The target is a DUF3052 domain-containing protein from Pedobacter psychrophilus.

Target sequence: MFMTSLFKKLNYKNSSEILILNAPSSFDSELLEMENITAVLRNTNSLKPIDFILCFAKNQSELDESFIKLNPLLNNDSIFWICYPKKTSKKYQCDFNRDTGFEKIRAAGLDSVRMVSVDDDWSALRFRNVELINR

Starting nanobody (VHH), numbered sequentially along the chain: EVQLVESGGGLVQPGGSLRLSCTTSTSIFSRFDMGWYRQAPGKQRELVASIATDGSTDYADSMKGRFTISRDNARNTVFLEMNNLTTEDTAVYYCNAILFENEDESDMYWGQGTQVTVSS

The two are predicted to dock like this:
Amino acid sequence: MFMTSLFKKLNYKNSSEILILNAPSSFDSELLEMENITAVLRNTNSLKPIDFILCFAKNQSELDESFIKLNPLLNNDSIFWICYPKKTSKKYQCDFNRDTGFEKIRAAGLDSVRMVSVDDDWSALRFRNVELINR
Amino acid sequence: EVQLVESGGGLVQPGGSLRLSCTTSTSIFSRFDMGWYRQAPGKQRELVASIATDGSTDYADSMKGRFTISRDNARNTVFLEMNNLTTEDTAVYYCNAILFENEDESDMYWGQGTQVTVSS
């Protein structure tokens, strides 16, 4: 079985599990396909770090609250994406954007390295350990 | 692989000036939006100035009139001229580069930073 074209864009490798937090129902078909390939976790109860994390956040409060729970689950180079509503979305209004709102993530030693489109409503921004960026 | 190397930081007295440089390792420098950010101890990283591929610039309000961003595409270099410095300008200054693949998708690159210290 092959990963979806979206998860290829999200740099999914061969990890045996992925953590998907706060996904909208519009993302369900994507995850059904990925369940053929990897374990899909939907909560932050793991007792060990996770190599691939994708977190949806509709607003600043949800982003910050989710990151508190996700930060302990990051390893040195977890593939870590925040999905947030596009400015052009007709379904969602978001009070942060690519440039603003990620201060707690940056304070944890991560910086943005790539943005991709998930669909008409959602952008994804990848964060990576600053010690690994441009090294 | 894009690497950003900042230089030009150092110690300067209040009222002084510094010129920061950021040189890139890419043959496609002219396609990058370039920027300078800074982070003071205990503070969040903030935009100082940016310069788009078409040469248009943007400045944080507190830097207007004191700082000038410019680029030299022939030398793959972006500059930040900083004048009339105050102790509040003390920070690590980071070079940033953004390559847009299209309206919605981009790659982002950060330098390691250069320390600027304004002290009497």

All structures and outcomes here are computed predictions, untested by experiment.

## Step 1: S106->P

Binder S106, in CDR3, forms a backbone-to-backbone hydrogen bond with target M115. With S106->P in place, the target is predicted to be engaged far worse than by the starting design, which remains the incumbent. The variant has no reliable pose. Proline lacks an amide hydrogen and restricts the backbone, so it probably disrupts the pairing with the target strand.

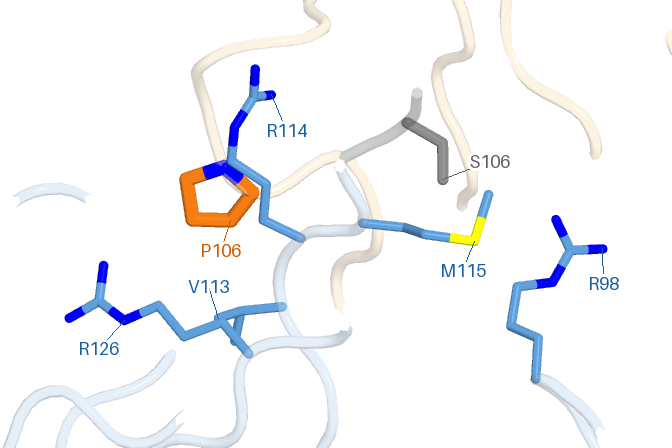
S106->P overlaid on the earlier pose near target R98, R114 and M115, with the old side chain gray, the new one orange and target residues blue. Dashes in these pictures mark polar contacts in a single prediction; only those that persist from model to model count as bonds in the text.

## Step 2: M108->S

Binder M108, in CDR3, lies against target R98, S112, V113, R114, M115 and L125, and pairs its backbone with that of V113. The predicted verdict on M108->S is a severely impaired binder, with no dependable placement. Serine is probably too small and polar to fill the space methionine occupies.

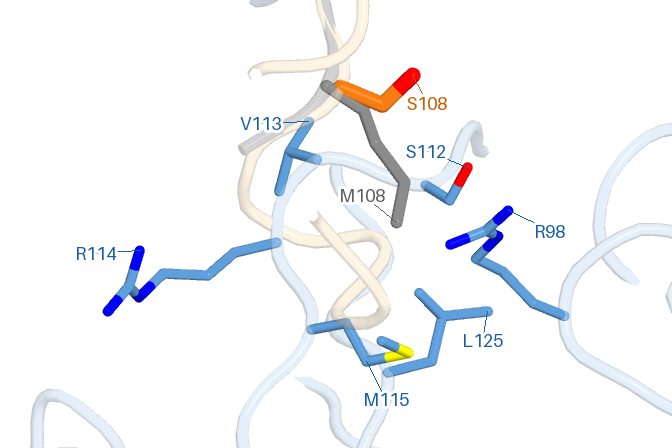
M108->S overlaid on the earlier pose, among target V113, M115 and L125.

## Step 3: E105->F

Binder E105, in CDR3, forms a salt bridge with target K9 and touches target V116. Once E105->F is in the sequence, affinity is expected to be far lower. The new contacts are uncertain, but a broad, rigid ring may fit poorly here.

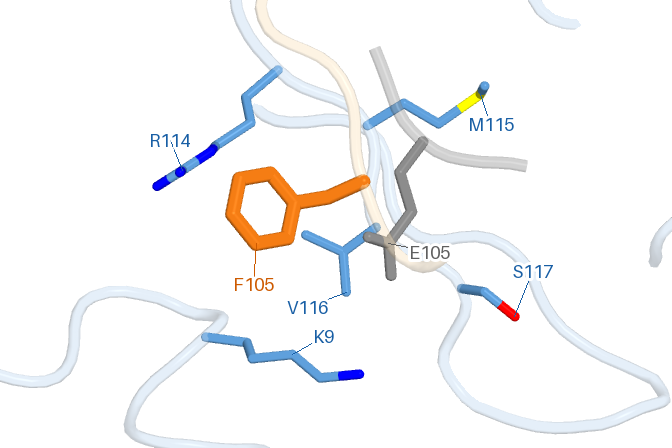
E105->F beside target K9, R114 and V116.

## Step 4: E105->M

The same glutamate, which contacts target K9 and V116, now becomes methionine. With the incumbent as the baseline, E105->M raises predicted affinity, and the mutation is kept.

M105 rests against target K9 and R114. Binder D104 takes over the salt bridge to K9, and binder Q44 trades contact with target E103 for a hydrogen bond to the backbone of target G101. A flexible nonpolar chain seems to fit where a ring does not, while its neighbor satisfies the lysine's charge.

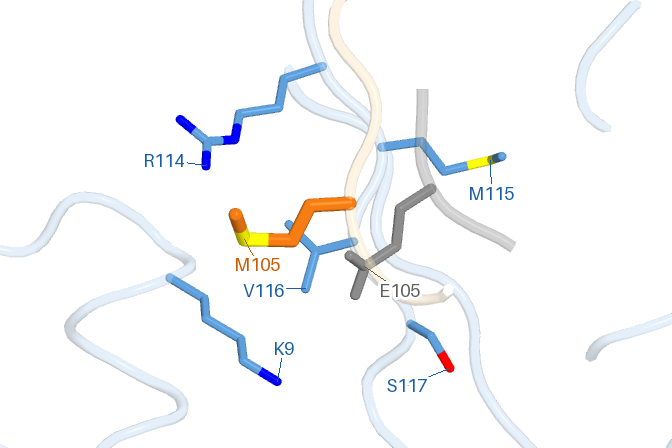
E105->M beside target K9, R114 and V116.

## Step 5: M108->N

In the new incumbent, binder M108 touches target R98, S112, V113, M115 and L125 and retains its backbone bond. The M108->N variant seems, in the prediction, to bind far less strongly than the incumbent, and its position is unresolved. Asparagine is larger than serine but still polar, which suggests that this site needs nonpolar surface.

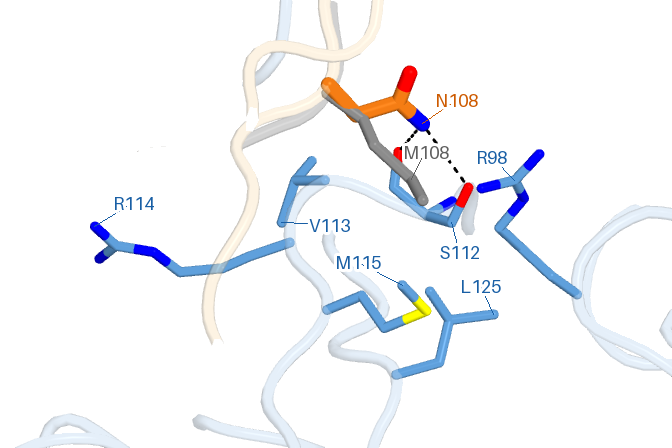
M108->N among target V113, M115 and L125.

## Step 6: S106->D

Aspartate replaces binder S106, the backbone partner of target M115. According to the structural model, S106->D greatly decreases binding. No trustworthy pose emerges. Aspartate tends to disfavor extended strands, and its charge is costly to strip of water; either property could weaken the pairing.

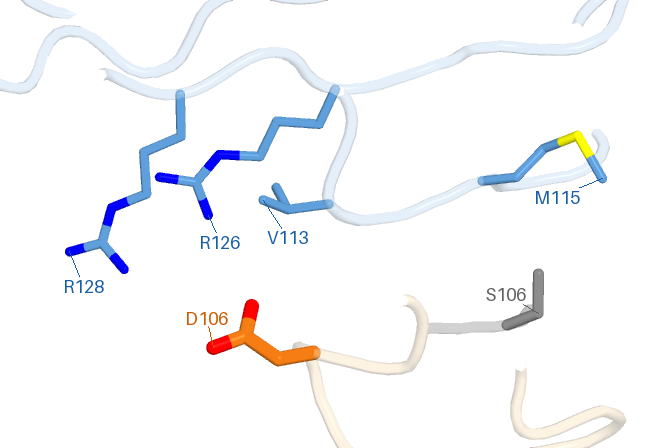
S106->D overlaid on the earlier pose, near target M115, R126 and R128.

## Step 7: E103->P

The binder's E103, in CDR3, has no consistent contact with the target. With E103->P in place, predicted engagement is far worse than for the incumbent, and the binder cannot be placed reliably. Direct contacts do not explain this. Proline may distort the loop leading into the binding segment.

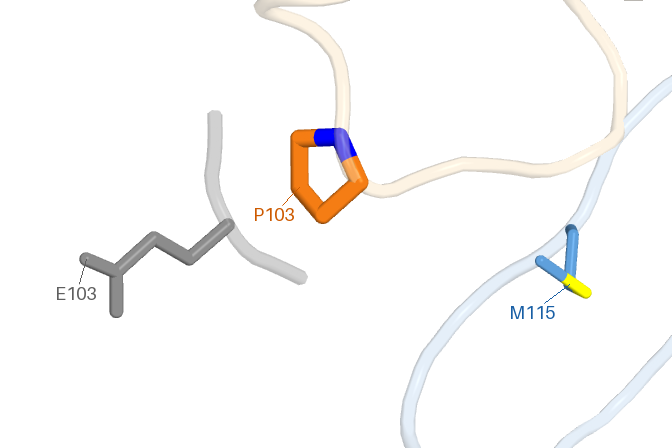
Binder E103->P overlaid on the earlier pose, with target M115.

## Step 8: D107->E

Binder D107, in CDR3, forms a salt bridge with target R114. Relative to the incumbent, D107->E lowers predicted affinity and is set aside. E107 keeps the bridge and also lies against R114, while binder Q44 regains contact with target E103. These contacts do not account for the loss, though the longer side chain may be costlier to hold in position.

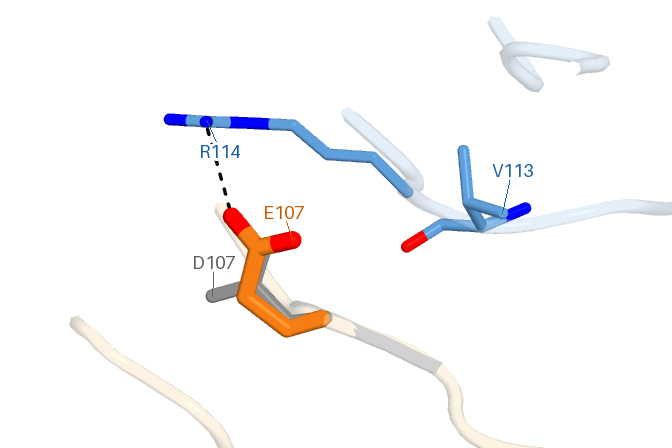
D107->E beside target V113 and R114.

## Step 9: I98->F

Binder I98, in CDR3, only grazes the target's R98. For I98->F, the computed verdict is a greatly impaired binder, without a well-defined pose. So faint a contact explains little; the larger ring may crowd its neighbors and shift the loop.

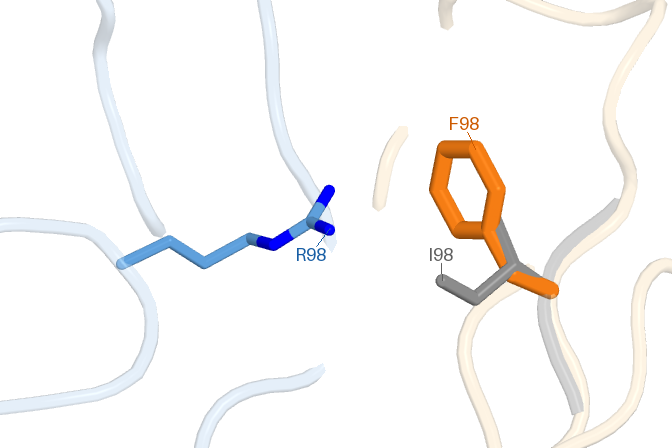
Binder I98->F overlaid on the earlier pose, beside target R98.

## Step 10: D104->L

Binder D104, in CDR3, forms a salt bridge with target K9 and meets target S117 through both packing and a backbone hydrogen bond. Once D104->L is in the sequence, affinity is expected to be higher, and L104 joins M105 in the incumbent.

Leucine keeps both interactions with S117 and gives up the bridge, while binder Q44 again touches target E103. The charge pair is evidently dispensable. Leucine may suit the extended backbone better, or shed water more cheaply on binding.

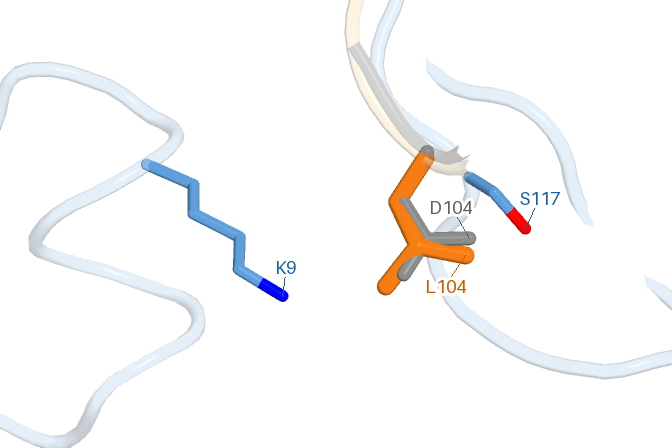
D104->L beside target K9 and S117.

## Step 11: M108->L

Binder M108 still contacts target R98, S112, V113, M115 and L125. The M108->L variant appears in the prediction to bind more strongly than the incumbent, and replaces it.

L108 touches target S112, V113 and R114 and preserves the backbone bond to V113. Wider contact therefore does not explain the gain. Leucine probably supplies the nonpolar bulk that serine and asparagine lack, with less flexibility to lose than methionine.

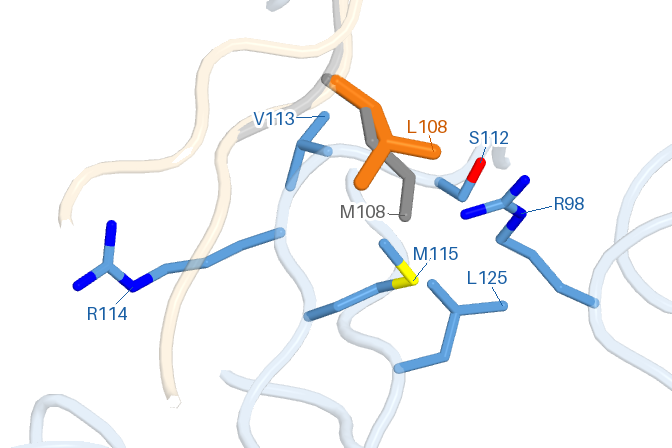
M108->L among target S112, V113, R114 and L125.

## Step 12: D107->Q

Neutral glutamine replaces binder D107, the salt-bridge partner of target R114. In the structural model, D107->Q decreases binding, so aspartate stays.

Q107 hydrogen-bonds to R114 and lies against it. Binder L108 gains contact with target L125, and binder W110 adds a backbone hydrogen bond to target N134, but these apparently do not compensate. Since glutamate also falls short, aspartate's short reach probably matters, perhaps alongside its charge.

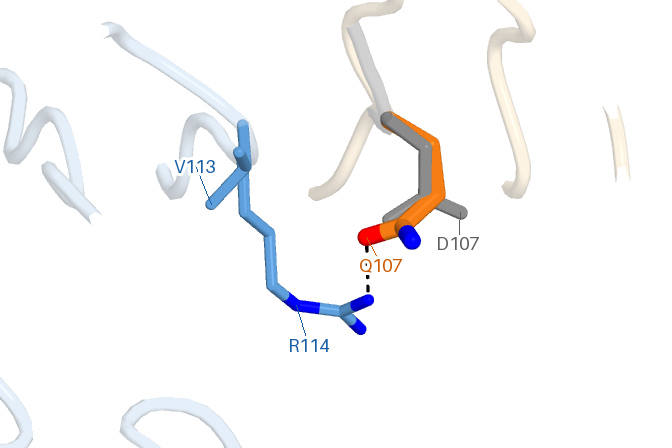
D107->Q beside target V113 and R114.

## Step 13: S106->K

Binder S106 still pairs with the backbone of target M115. With S106->K in place, the target is predicted to be engaged far worse than by the incumbent, and no clear pose results. Repulsion from target R98 is plausible, but aspartate also fares badly, so the cost of burying a charge near M115 may be the shared cause.

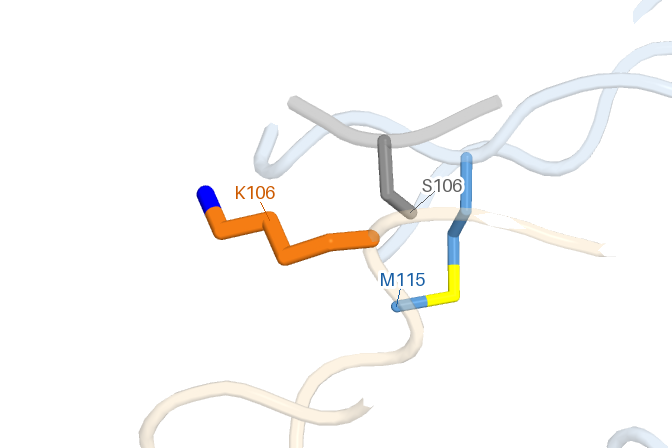
S106->K beside target M115.

## Step 14: L108->R

Binder L108 contacts target S112, V113 and R114, with a backbone bond to V113. The predicted verdict on L108->R is a much poorer binder, whose placement is uncertain. Arginine would bring a positive charge into a partly nonpolar site flanked by target R98 and R114, a likely mismatch on both counts.

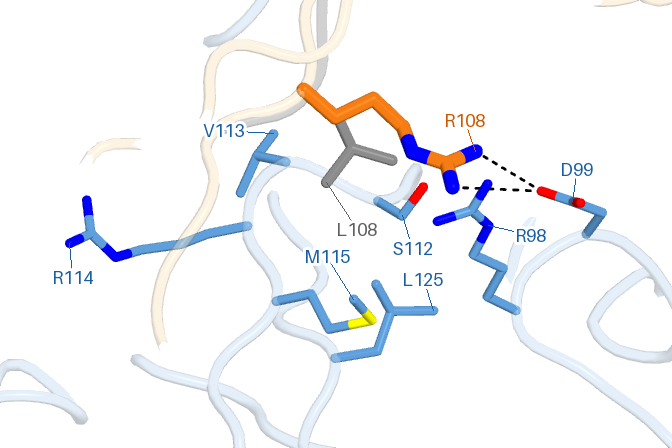
L108->R among target R98, V113, R114 and L125.

## Step 15: S106->Y

Tyrosine replaces binder S106, whose only steady contact is the backbone bond to target M115. Once S106->Y is in the sequence, predicted affinity is higher, and the variant becomes the incumbent.

Y106 keeps that bond, rests against target M115 and R98, and hydrogen-bonds to R98. Binder Y37 also gains a hydrogen bond to R98, and binder Q44 one to the backbone of target G101. Binder M105 picks up target V116, while binder L108 loses contact with target S112. The uncharged ring probably covers surface that serine leaves open, while its hydroxyl offers the arginine a polar partner.

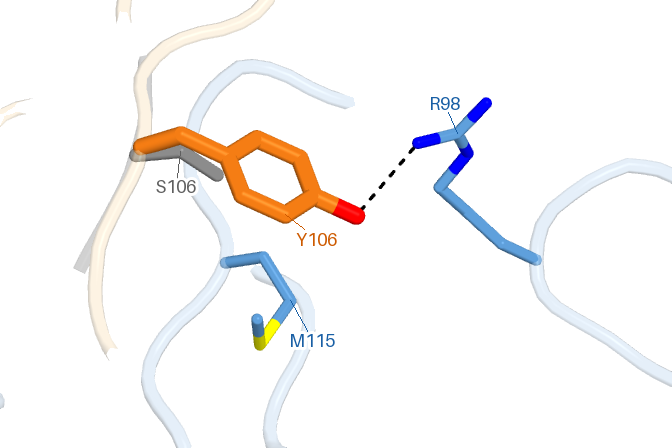
S106->Y beside target R98 and M115.

## Step 16: Y106->P

Binder Y106 engages target R98 and M115 through packing and hydrogen bonds. Against the incumbent baseline, Y106->P sharply lowers predicted affinity, and tyrosine is retained. No reliable pose remains. As in step 1, proline probably breaks the backbone pairing, and here it also removes the ring.

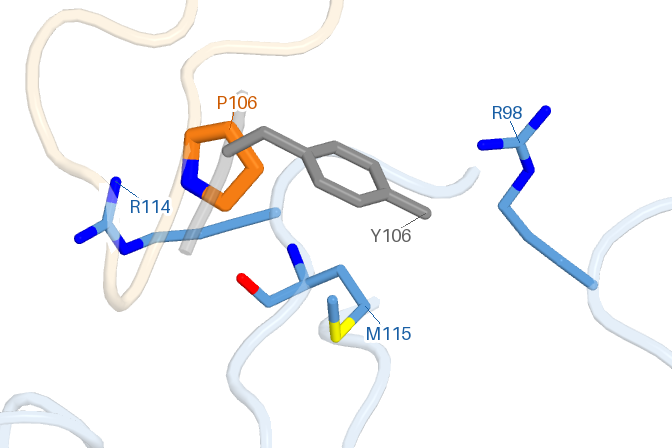
Y106->P overlaid on the earlier pose, near target R98, R114 and M115.

## What the predictions favor

The best design carries D104->L, E105->M, S106->Y and M108->L. It is predicted to bind far better than the starting nanobody, with a confidently modelled interface.

Final sequence: EVQLVESGGGLVQPGGSLRLSCTTSTSIFSRFDMGWYRQAPGKQRELVASIATDGSTDYADSMKGRFTISRDNARNTVFLEMNNLTTEDTAVYYCNAILFENELMYDLYWGQGTQVTVSS

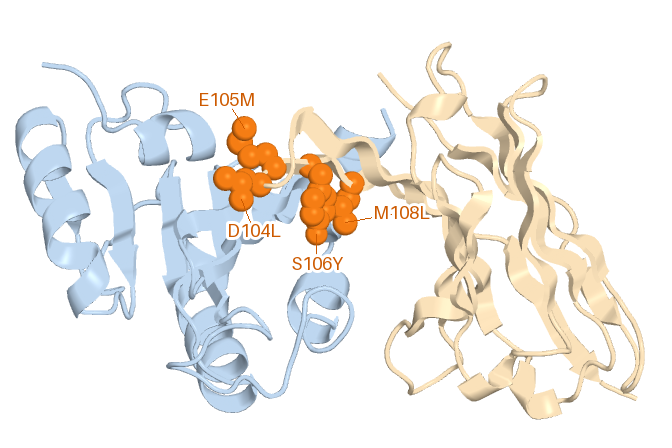
The final complex, with the target pale blue, the binder pale orange and side chains that differ from the start as orange spheres.

The predictions favor a CDR3 that runs along the target strand, with the backbones of binder residues 104, 106 and 108 bonded to target S117, M115 and V113, respectively. Among the side chains tried, they prefer nonpolar leucine at 104 and 108, flexible methionine at 105 against target K9 and V116, and tyrosine at 106 against target R98 and M115. A short aspartate is favored at 107, where it joins binder E101 in pairing with target R114.

The framework extends the modelled interface, although no step tests it. Binder Y37 hydrogen-bonds to target R98 and D99, binder Q39 to target E103 and R106, and binder Q44 to target G101. Binder R45 forms a salt bridge with target D111, and binder W110 meets target D111 and S112.

In the binder, the predictions argue against proline at 103 or 106, either charge at 106, polar or charged residues at 108, longer substitutes at 107, and phenylalanine at 98 or 105.